Scientist: The target is an ASCH domain-containing protein from Paraburkholderia: MTTQDRLLEKYRSQSVGPTGGEMYIESEVALRIPADCEDADAAIIGVETFTITPGSTYSHLDGIADYSPSVQRTWGEYRRRCNKSAHEFMQEMLVQKGRNTYFSFVIIDSSEYENEPG

The starting nanobody, numbered sequentially like the target, is: QVQLQESGGGLEQAGDSLRLSCAASGLTISRHVMGWFRQAPGKEREFVAYIGFNGRSTYYTNSVKGRFTISRDNAKNTVYLQMNSLKPEDTAVYYCARFSGTGDVEDESAYAYWGQGTQVTVSS

Modelled complex:
């Protein structure tokens, strides 16, 4: 069970998606995830934004963020920057995309922090 | 060092199929949005398709919808572009790239690392 799986499991009742598939988390609830990641020593390195209604999942082409480049940061600096950036990004997406906004995530821990070039 | 290496290009007849591969080293493709672009002679490089972080979010430019399929194999650290029902207008150098930062996935300026490209030529 990955760090991502442990962190996101508590949001399952506020998520949609097929069992065993992608987990799309309701936007208002998802705003707590950056703080959860800080507490668990984990970093959000990717966010995708969706509008989901019954029978429809729409991917926002301009609602994608990738924070994976590390640029000579320590793990702690990298983690804090990623989680802060993800939080700000999700707040912007909530304002821009409105109702029925959901997010999906890529979350890593320090053992998965292999410097990917920026 | 990040390296993306496209392969699988060649000379095809209209109506044929071809599968391109983009092998990655120095990055883990399952953690990234990856895209395919193409550049025809004398034209600007244009977006073809992307595949999202989870491998299920995909989007295609209108001229290839229903004919091309982007996919990935995480075990091989490789992204694919399956091209069916090829047309002469598909003739181009095809590039794979890794999305970087925030922005529009159709905008090539939002991509950092690029492969060297693989030539696809489709004769009528």
């Amino acid at each position: 069970m990955t760090t991502q799986d442990r962190l996101l499991e508590k949001y399952r009742s506020q998520s949609v998606g097929p069992t065993g598939g992608e987990m799309y988390i309701e936007s208002e609830v998802a705003l707590r995830i950056p703080a959860d990641c800080e507490d668990a020593d984990a970093a959000i390195i990717g966010v995708e934004t969706f509008t989901i209604t019954p029978g429809s999942t729409y991917s926002h082409l301009d609602g994608i963020a990738d924070y994976s480049p590390s640029v000579q940061r320590t793990w702690g600096e990298y983690r804090r920057r990623c989680n802060k950036s993800a939080h700000e990004f999700m707040q912007e997406m909530l304002v821009q995309k409105g109702r029925n906004t959901y997010f999906s995530f890529v979350i890593i821990d320090s053992s998965e922090y292999e410097n990917e070039p920026g | 060092q990040v390296q993306l290496q496209e392969s699988g290009g060649g000379l095809e007849q209209a109506g044929d199929s071809l599968r391109l591969s983009c092998a990655a080293s120095g990055l883990t493709i399952s953690r990234h949005v990856m895209g395919w672009f193409r550049q025809a002679p004398g034209k600007e490089r244009e977006f073809v398709a992307y595949i999202g972080f989870n491998g299920r979010s995909t989007y295609y430019t209108n001229s290839v919808k229903g004919r091309f399929t982007i996919s990935r194999d995480n075990a091989k650290n490789t992204v694919y572009l399956q091209m069916n029902s090829l047309k002469p207008e598909d003739t181009a150098v095809y590039y794979c790239a890794r999305f970087s930062g925030t922005g529009d996935v159709e905008d090539e300026s939002a991509y950092a690392y690029w492969g060297q490209g693989t030539q696809v030529t489709v004769s009528s």

Colleague: All structures and outcomes here are computed predictions, untested by experiment.

Scientist: With Ala110→Leu in the binder's CDR3, would you expect stronger or weaker binding?

Colleague: Stronger, by prediction, so this becomes the reference, the design to beat. Neither alanine nor the larger leucine keeps a contact with the target. Elsewhere in the loop, Gly103 gains a backbone hydrogen bond with target Ile64, and binder Asp104 settles against target Asp62. Leucine may therefore help indirectly, by influencing the loop's shape.

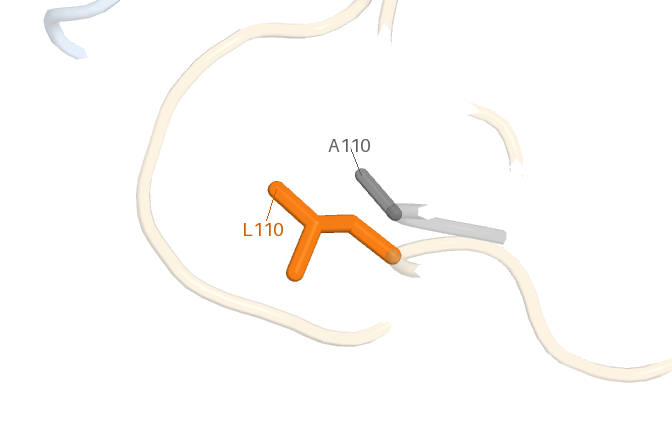
Ala110→Leu, with the old side chain gray and the new orange; target residues, blue in other close-ups, are too distant to appear. The close-ups each come from a single predicted structure, whose polar contacts are dashed; only those that persist from model to model count as bonds in the text.

Scientist: Characterise the effect of Asn54→Arg + Arg98→Leu + Asp104→Gln.

Colleague: Unfavourable: predicted binding suffers, and the reference stays. In CDR2, residue 54 trades contact with target Glu22 and a hydrogen bond to target Tyr24 for a bond to target Gln4. In CDR3, Leu98 removes a positive charge near target Glu116, while Gln104 still meets target Asp62. The lost polar interactions could matter, but no single substitution can be blamed.

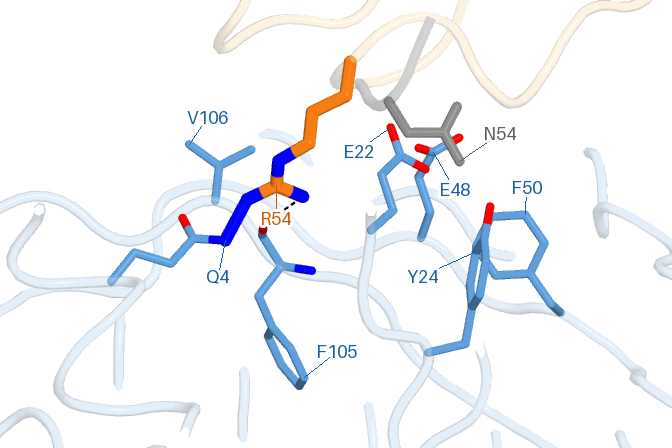
Asn54→Arg, with target residues including Gln4, Glu22 and Tyr24.

Scientist: Would Ser100→Gly + Thr102→Val be preferred over the reference?

Colleague: Yes, it is predicted to bind better, and both CDR3 substitutions carry forward. Residue 100 only grazes the target before and after. Val102 keeps threonine's contacts with target Ala65 and Phe89 and adds target Tyr67. Replacing a hydroxyl with a methyl plausibly suits this largely nonpolar patch, although the trial cannot separate that from glycine's added flexibility.

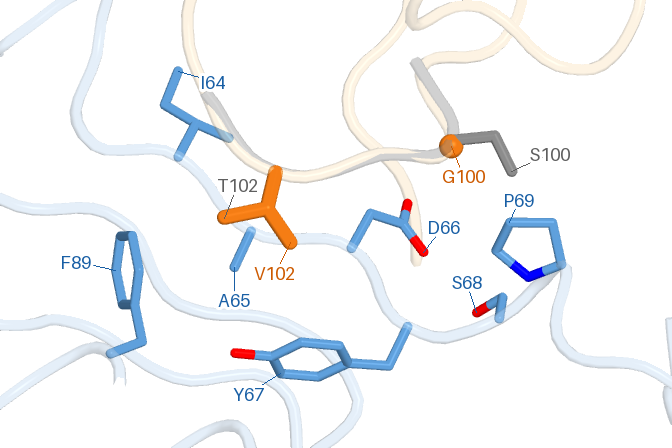
Ser100→Gly + Thr102→Val, with target Ala65, Asp66, Tyr67, Ser68 and Phe89.

Scientist: Where does Gly101→Asn stand relative to the reference?

Colleague: Behind it in predicted binding. This CDR3 position retains its backbone hydrogen bond with target Asp66. The losses lie elsewhere: binder Thr28 and Arg31 lose a hydrogen bond and a salt bridge, respectively, to target Glu116, and binder Arg98 loses its bond to target Gly118. Accommodating a side chain here may shift how the binder sits.

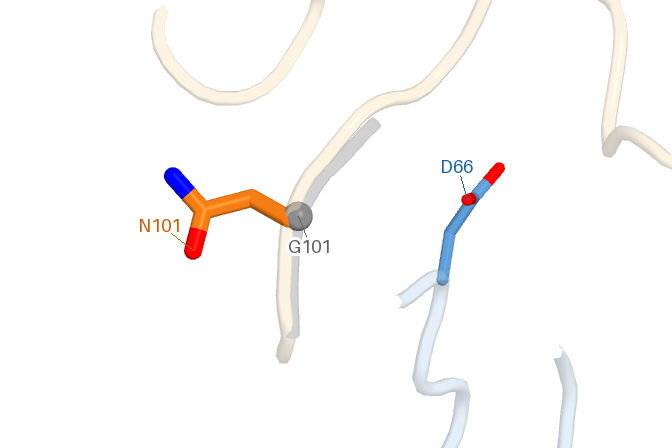
Gly101→Asn beside target Asp66.

Scientist: What's Gly101→Phe likely to do to binding?

Colleague: The prediction is that it diminishes it, so glycine stays. The backbone bond to target Asp66 again survives, and framework Val2 gains contact with target Pro117, but binder Thr28 and Arg98 lose the same hydrogen bonds. With polar and aromatic replacements both falling behind, I suspect a problem of space or backbone geometry.

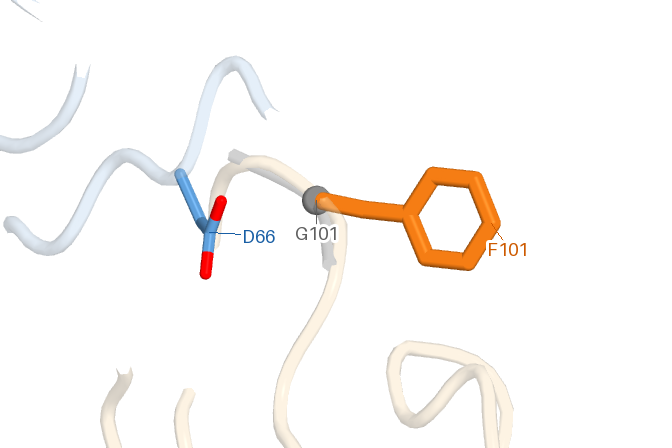
Gly101→Phe beside target Asp66.

Scientist: Does Asn54→Ser + Arg56→Tyr + Gly100→Ser leave binding unchanged?

Colleague: Yes, predicted binding is about the same, and the reference is kept. In CDR2, serine's hydroxyl can stand in for asparagine's amide, and the hydrogen bond to target Glu22 persists. Binder Tyr56 rests against target Pro18 and Glu22, where arginine made little contact, without evident net benefit. Binder residue 100 still only brushes target Asp66.

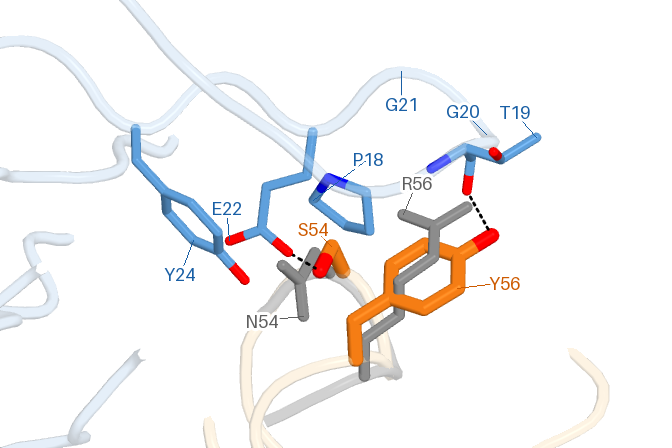
Asn54→Ser + Arg56→Tyr, with target Pro18 through Glu22 and Tyr24.

Scientist: Would Tyr50→Arg + Arg56→Ile + Val105→Ile make a stronger or weaker binder?

Colleague: Far weaker, as modelled. In CDR2, Arg50 forms a salt bridge with target Glu48 and a hydrogen bond to target Ser59, but gives up tyrosine's packing against target Leu61 and Ile64. Binder Ile56 has no lasting contact. In CDR3, Ile105 loses the backbone bond to target Leu61, and both its neighbours lose contacts. The new polar bonds may not repay these losses, though the substitutions' shares are unknown.

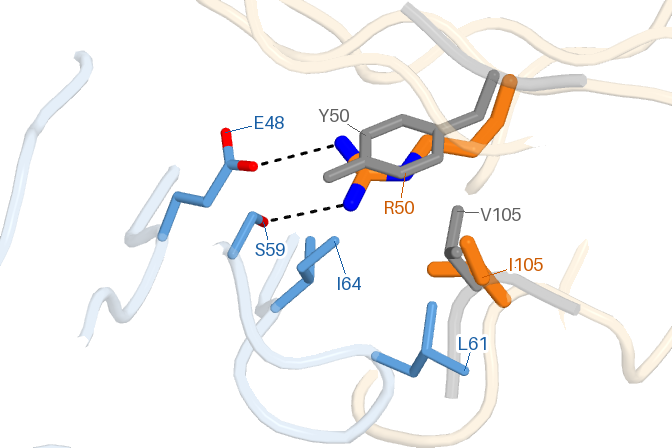
Tyr50→Arg + Val105→Ile, with target Glu48, Ser59, Leu61 and Ile64.

Scientist: How would you characterise Arg31→Gly + Ser57→Thr + Glu106→Arg?

Colleague: Favourable: predicted binding improves, making this the reference. The contacts do not explain why. In CDR1, Gly31 gives up arginine's packing and its salt bridges with target Glu112 and Glu116. Binder residue 57 remains at the margin, binder Arg106 meets target Leu61 as glutamate did, and binder Arg98 moves its hydrogen bond from target Gly118 to Ser68. A positive charge might suit the acidic stretch around target Asp62, but that is conjecture.

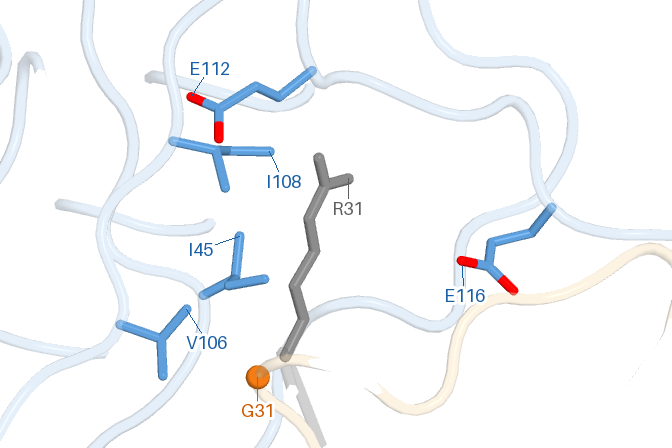
Arg31→Gly, with target Ile45, Val106, Ile108, Glu112 and Glu116.

Scientist: Would Val105→Trp + Tyr113→Asn be preferred for engaging the target?

Colleague: No, the reference is predicted to bind far better. Binder Trp105 keeps valine's contacts with target Leu61 and Ile64, while binder Asn113 loses a faint touch on target Pro117. Despite some new CDR2 contacts, binder Tyr50 and Tyr59 both leave target Leu61, and binder His32 loses its hydrogen bond to target Asp66. The bulky indole may crowd its neighbours, though the asparagine could also contribute.

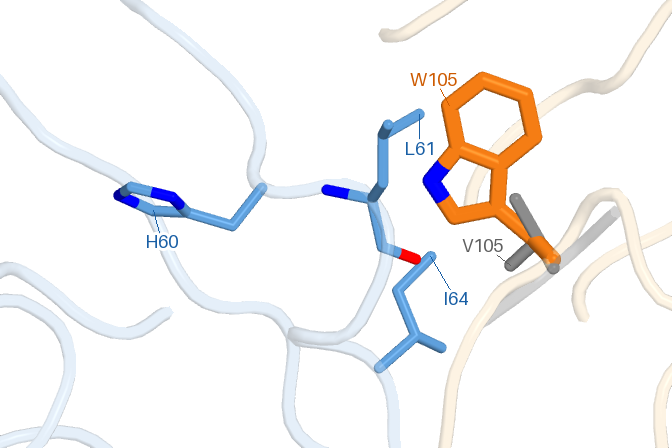
Val105→Trp, with target His60, Leu61 and Ile64.

Scientist: Where does Gly101→Leu place against the reference?

Colleague: Behind it in computed binding. The backbone bond to target Asp66 holds, and binder His32 and Tyr113 even gain contacts, so the contacts offer no explanation. Still, amide, aromatic and aliphatic side chains have all fared worse here, suggesting that the loop benefits from glycine's small size or conformational freedom.

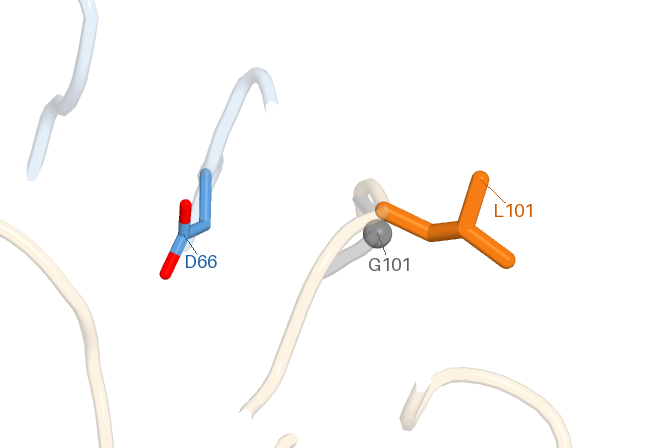
Gly101→Leu beside target Asp66.

Scientist: What's Asp104→Ser + Val105→Ile + Tyr113→His likely to do?

Colleague: It is expected to diminish binding, so it is dropped. Binder Ser104 still meets target Asp62, and binder Ile105 keeps valine's packing and, this time, the backbone bond to target Leu61. Binder His113 loses only a glancing contact with target Pro117. These small differences leave the decline unexplained, though each combination enlarging binder residue 105 has fallen behind.

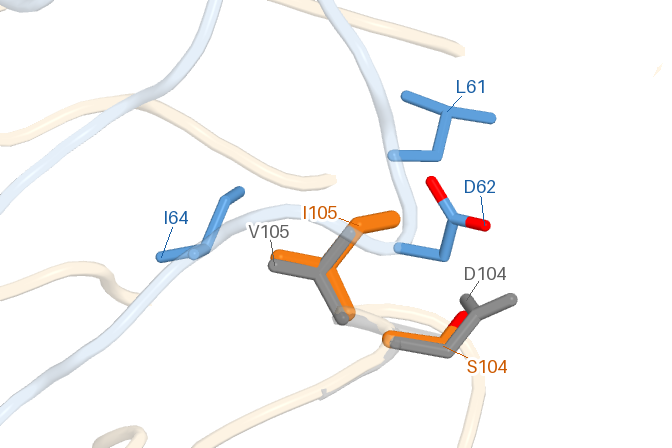
Asp104→Ser + Val105→Ile, with target Leu61, Asp62 and Ile64.

Scientist: Does Phe99→Ser + Gly100→Ile + Asp104→Asn leave binding unchanged?

Colleague: No, predicted binding goes down sharply. In CDR3, Ser99 exchanges the ring's packing against target Ile64 for a hydrogen bond to target Asp66. Binder Ile100 reaches target Ser68 and binder Asn104 adds target Leu61, but binder Val102 loses target Tyr67. Removing the aromatic ring or displacing the loop could be responsible; this trial cannot distinguish them.

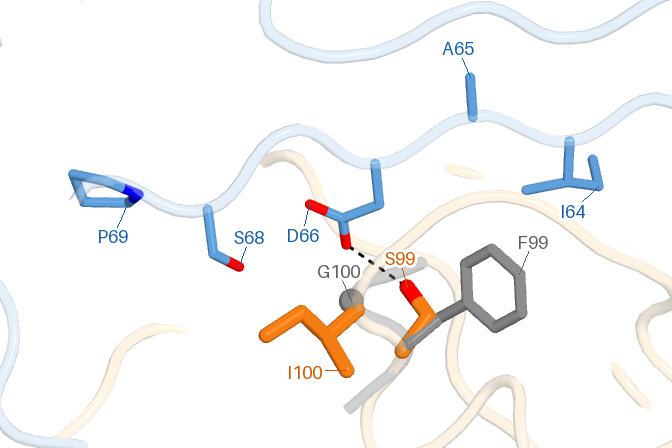
Phe99→Ser + Gly100→Ile, with target Ile64, Asp66, Ser68 and Pro69.

Scientist: With Val105→Gly, would you call the binder stronger or weaker?

Colleague: Neither; predicted binding is comparable, and valine stays. Glycine loses the side-chain packing against target Leu61 and Ile64 but preserves the backbone hydrogen bond to that leucine. Since this substitution stands alone, it suggests that valine's packing is dispensable, and that the position may contribute mainly through its backbone.

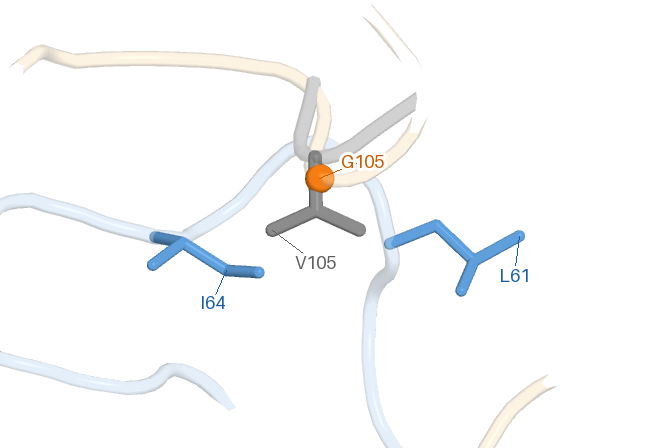
Val105→Gly, with target Leu61 and Ile64.

Scientist: Characterise the effect of Arg56→Ile + Tyr59→Trp + Phe99→Tyr.

Colleague: Neutral: modelled binding is essentially unaltered, and the reference stands. In CDR2, Ile56 skims target Glu22, and Trp59 covers target Leu61 as tyrosine did. In CDR3, Tyr99 stays against target Ile64, hydrogen-bonds to its backbone and also reaches target Ala65 and Asp66. Exchanging one aromatic for another appears tolerated, though the extra contacts bring no net gain.

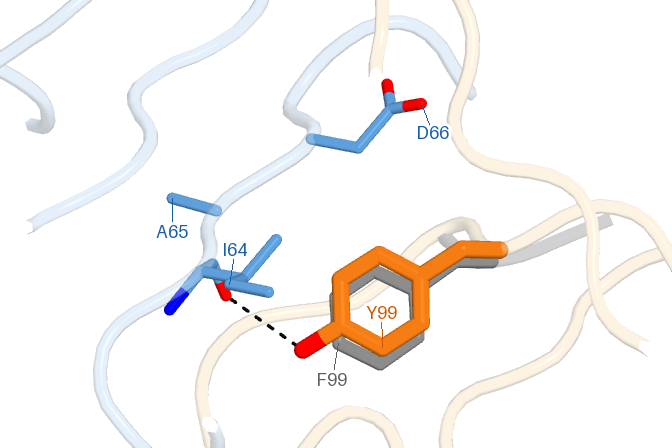
Phe99→Tyr, with target Ile64, Ala65 and Asp66.

Scientist: Would Gly100→Lys + Asp104→Tyr be preferred over the reference?

Colleague: No; neither design is predicted to bind better, so nothing carries forward. Binder Lys100 lies along target Ser68 and bonds to the backbone of target Pro69, where glycine hardly made contact. Binder Tyr104 keeps target Asp62 and adds target Leu61. Both positions seem to have room for larger side chains, at least in this pairing.

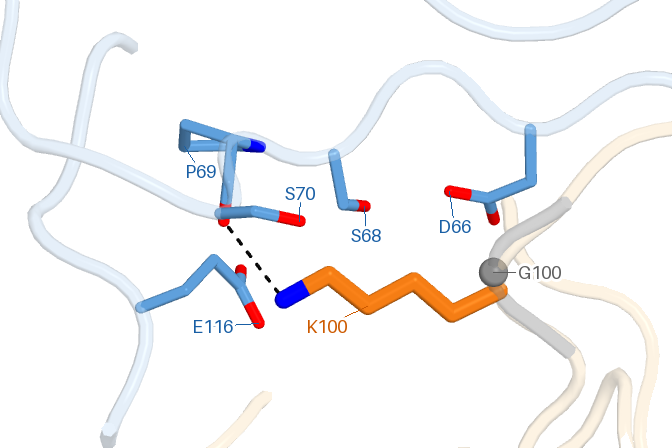
Gly100→Lys, with target Asp66, Ser68, Pro69, Ser70 and Glu116.

Scientist: Where does Gly52→Leu + Phe53→Leu + Asp104→Glu stand?

Colleague: Far behind the reference in predicted binding. In CDR2, Leu52 makes only light contacts, while Leu53 retains phenylalanine's partners on the target's strands: Gly46, Val47, Glu48 and Val106. Binder Glu104 still meets target Asp62. No lost contact explains the drop, but bulk at binder position 52 or a poorer fit without the neighbouring ring might.

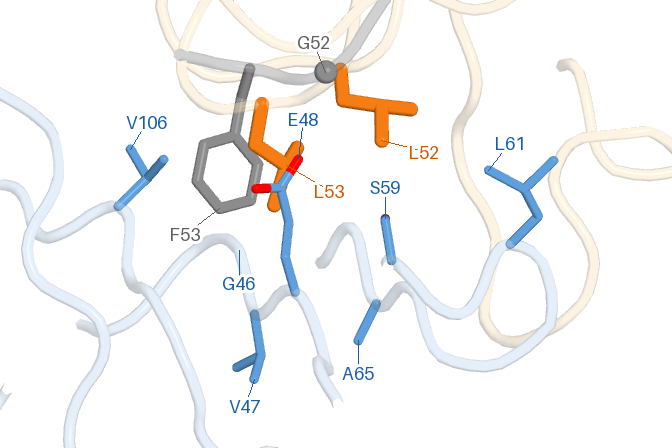
Gly52→Leu + Phe53→Leu, with target residues including Gly46, Val47, Glu48 and Val106.

Scientist: What's Gly52→Ile likely to do by itself?

Colleague: Greatly diminish binding, the prediction says. Glycine just brushes target Glu48, whereas isoleucine presses against target Glu48 and Ile64, and binder Arg56 gains a salt bridge with target Glu22. Added contact need not mean better fit. A branched, nonpolar side chain may crowd this spot or shield the glutamate from water, which would also fit the leucine trial.

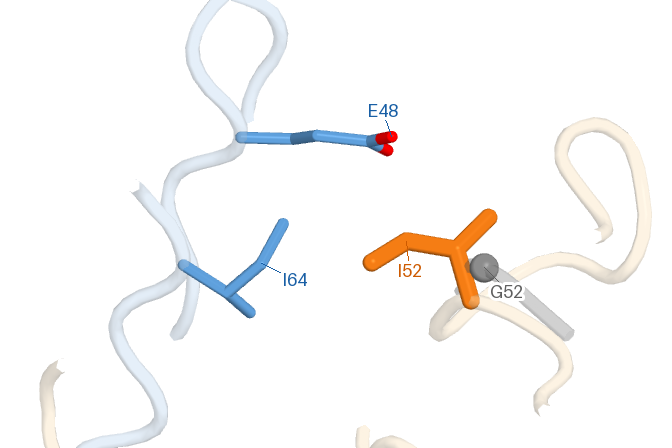
Gly52→Ile, with target Glu48 and Ile64.

Scientist: Which design is best overall?

Colleague: The one carrying Arg31→Gly + Ser57→Thr + Ser100→Gly + Thr102→Val + Glu106→Arg + Ala110→Leu. It is predicted to bind far better than the start, with a confidently modelled interface: QVQLQESGGGLEQAGDSLRLSCAASGLTISGHVMGWFRQAPGKEREFVAYIGFNGRTTYYTNSVKGRFTISRDNAKNTVYLQMNSLKPEDTAVYYCARFGGVGDVRDESLYAYWGQGTQVTVSS

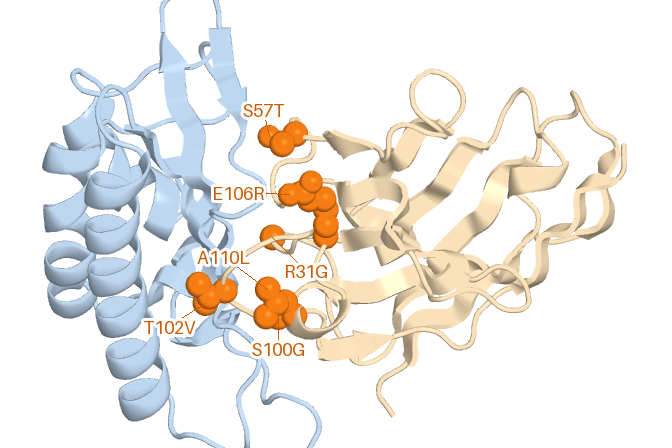
The final complex, with the target pale blue, the binder pale orange and side chains differing from the start as orange spheres.

Scientist: What does this target want from a binder?

Colleague: The predictions favour a CDR3 that pairs backbone to backbone with the target, through binder Gly101, Gly103 and Val105 opposite target Asp66, Ile64 and Leu61. Nonpolar packing surrounds that pairing. Binder Tyr50 and Tyr59 cover target Leu61, binder Phe99 covers target Ile64, and binder Phe53 lies across the target's strands. Binder Val102, which arrived with another substitution, meets target Ala65, Tyr67 and Phe89. Polar links join binder His32 to target Asp66, and binder Arg98 to target Ser68 and Glu116.

On the binder, the clearest predicted preferences, from single substitutions, are glycine at 52 and 101 and leucine over alanine at 110. Combined trials point less firmly to aromatics at 50, 53 and 99 and a small hydrophobic residue at 102, while 56, 100 and 104 accept some variety. Position 105 does about equally well with valine or glycine. The predictions argue against enlarging it, against adding bulk at 52 or 101, and against trading the aromatic cover of target Leu61 and Ile64 for polar bonds.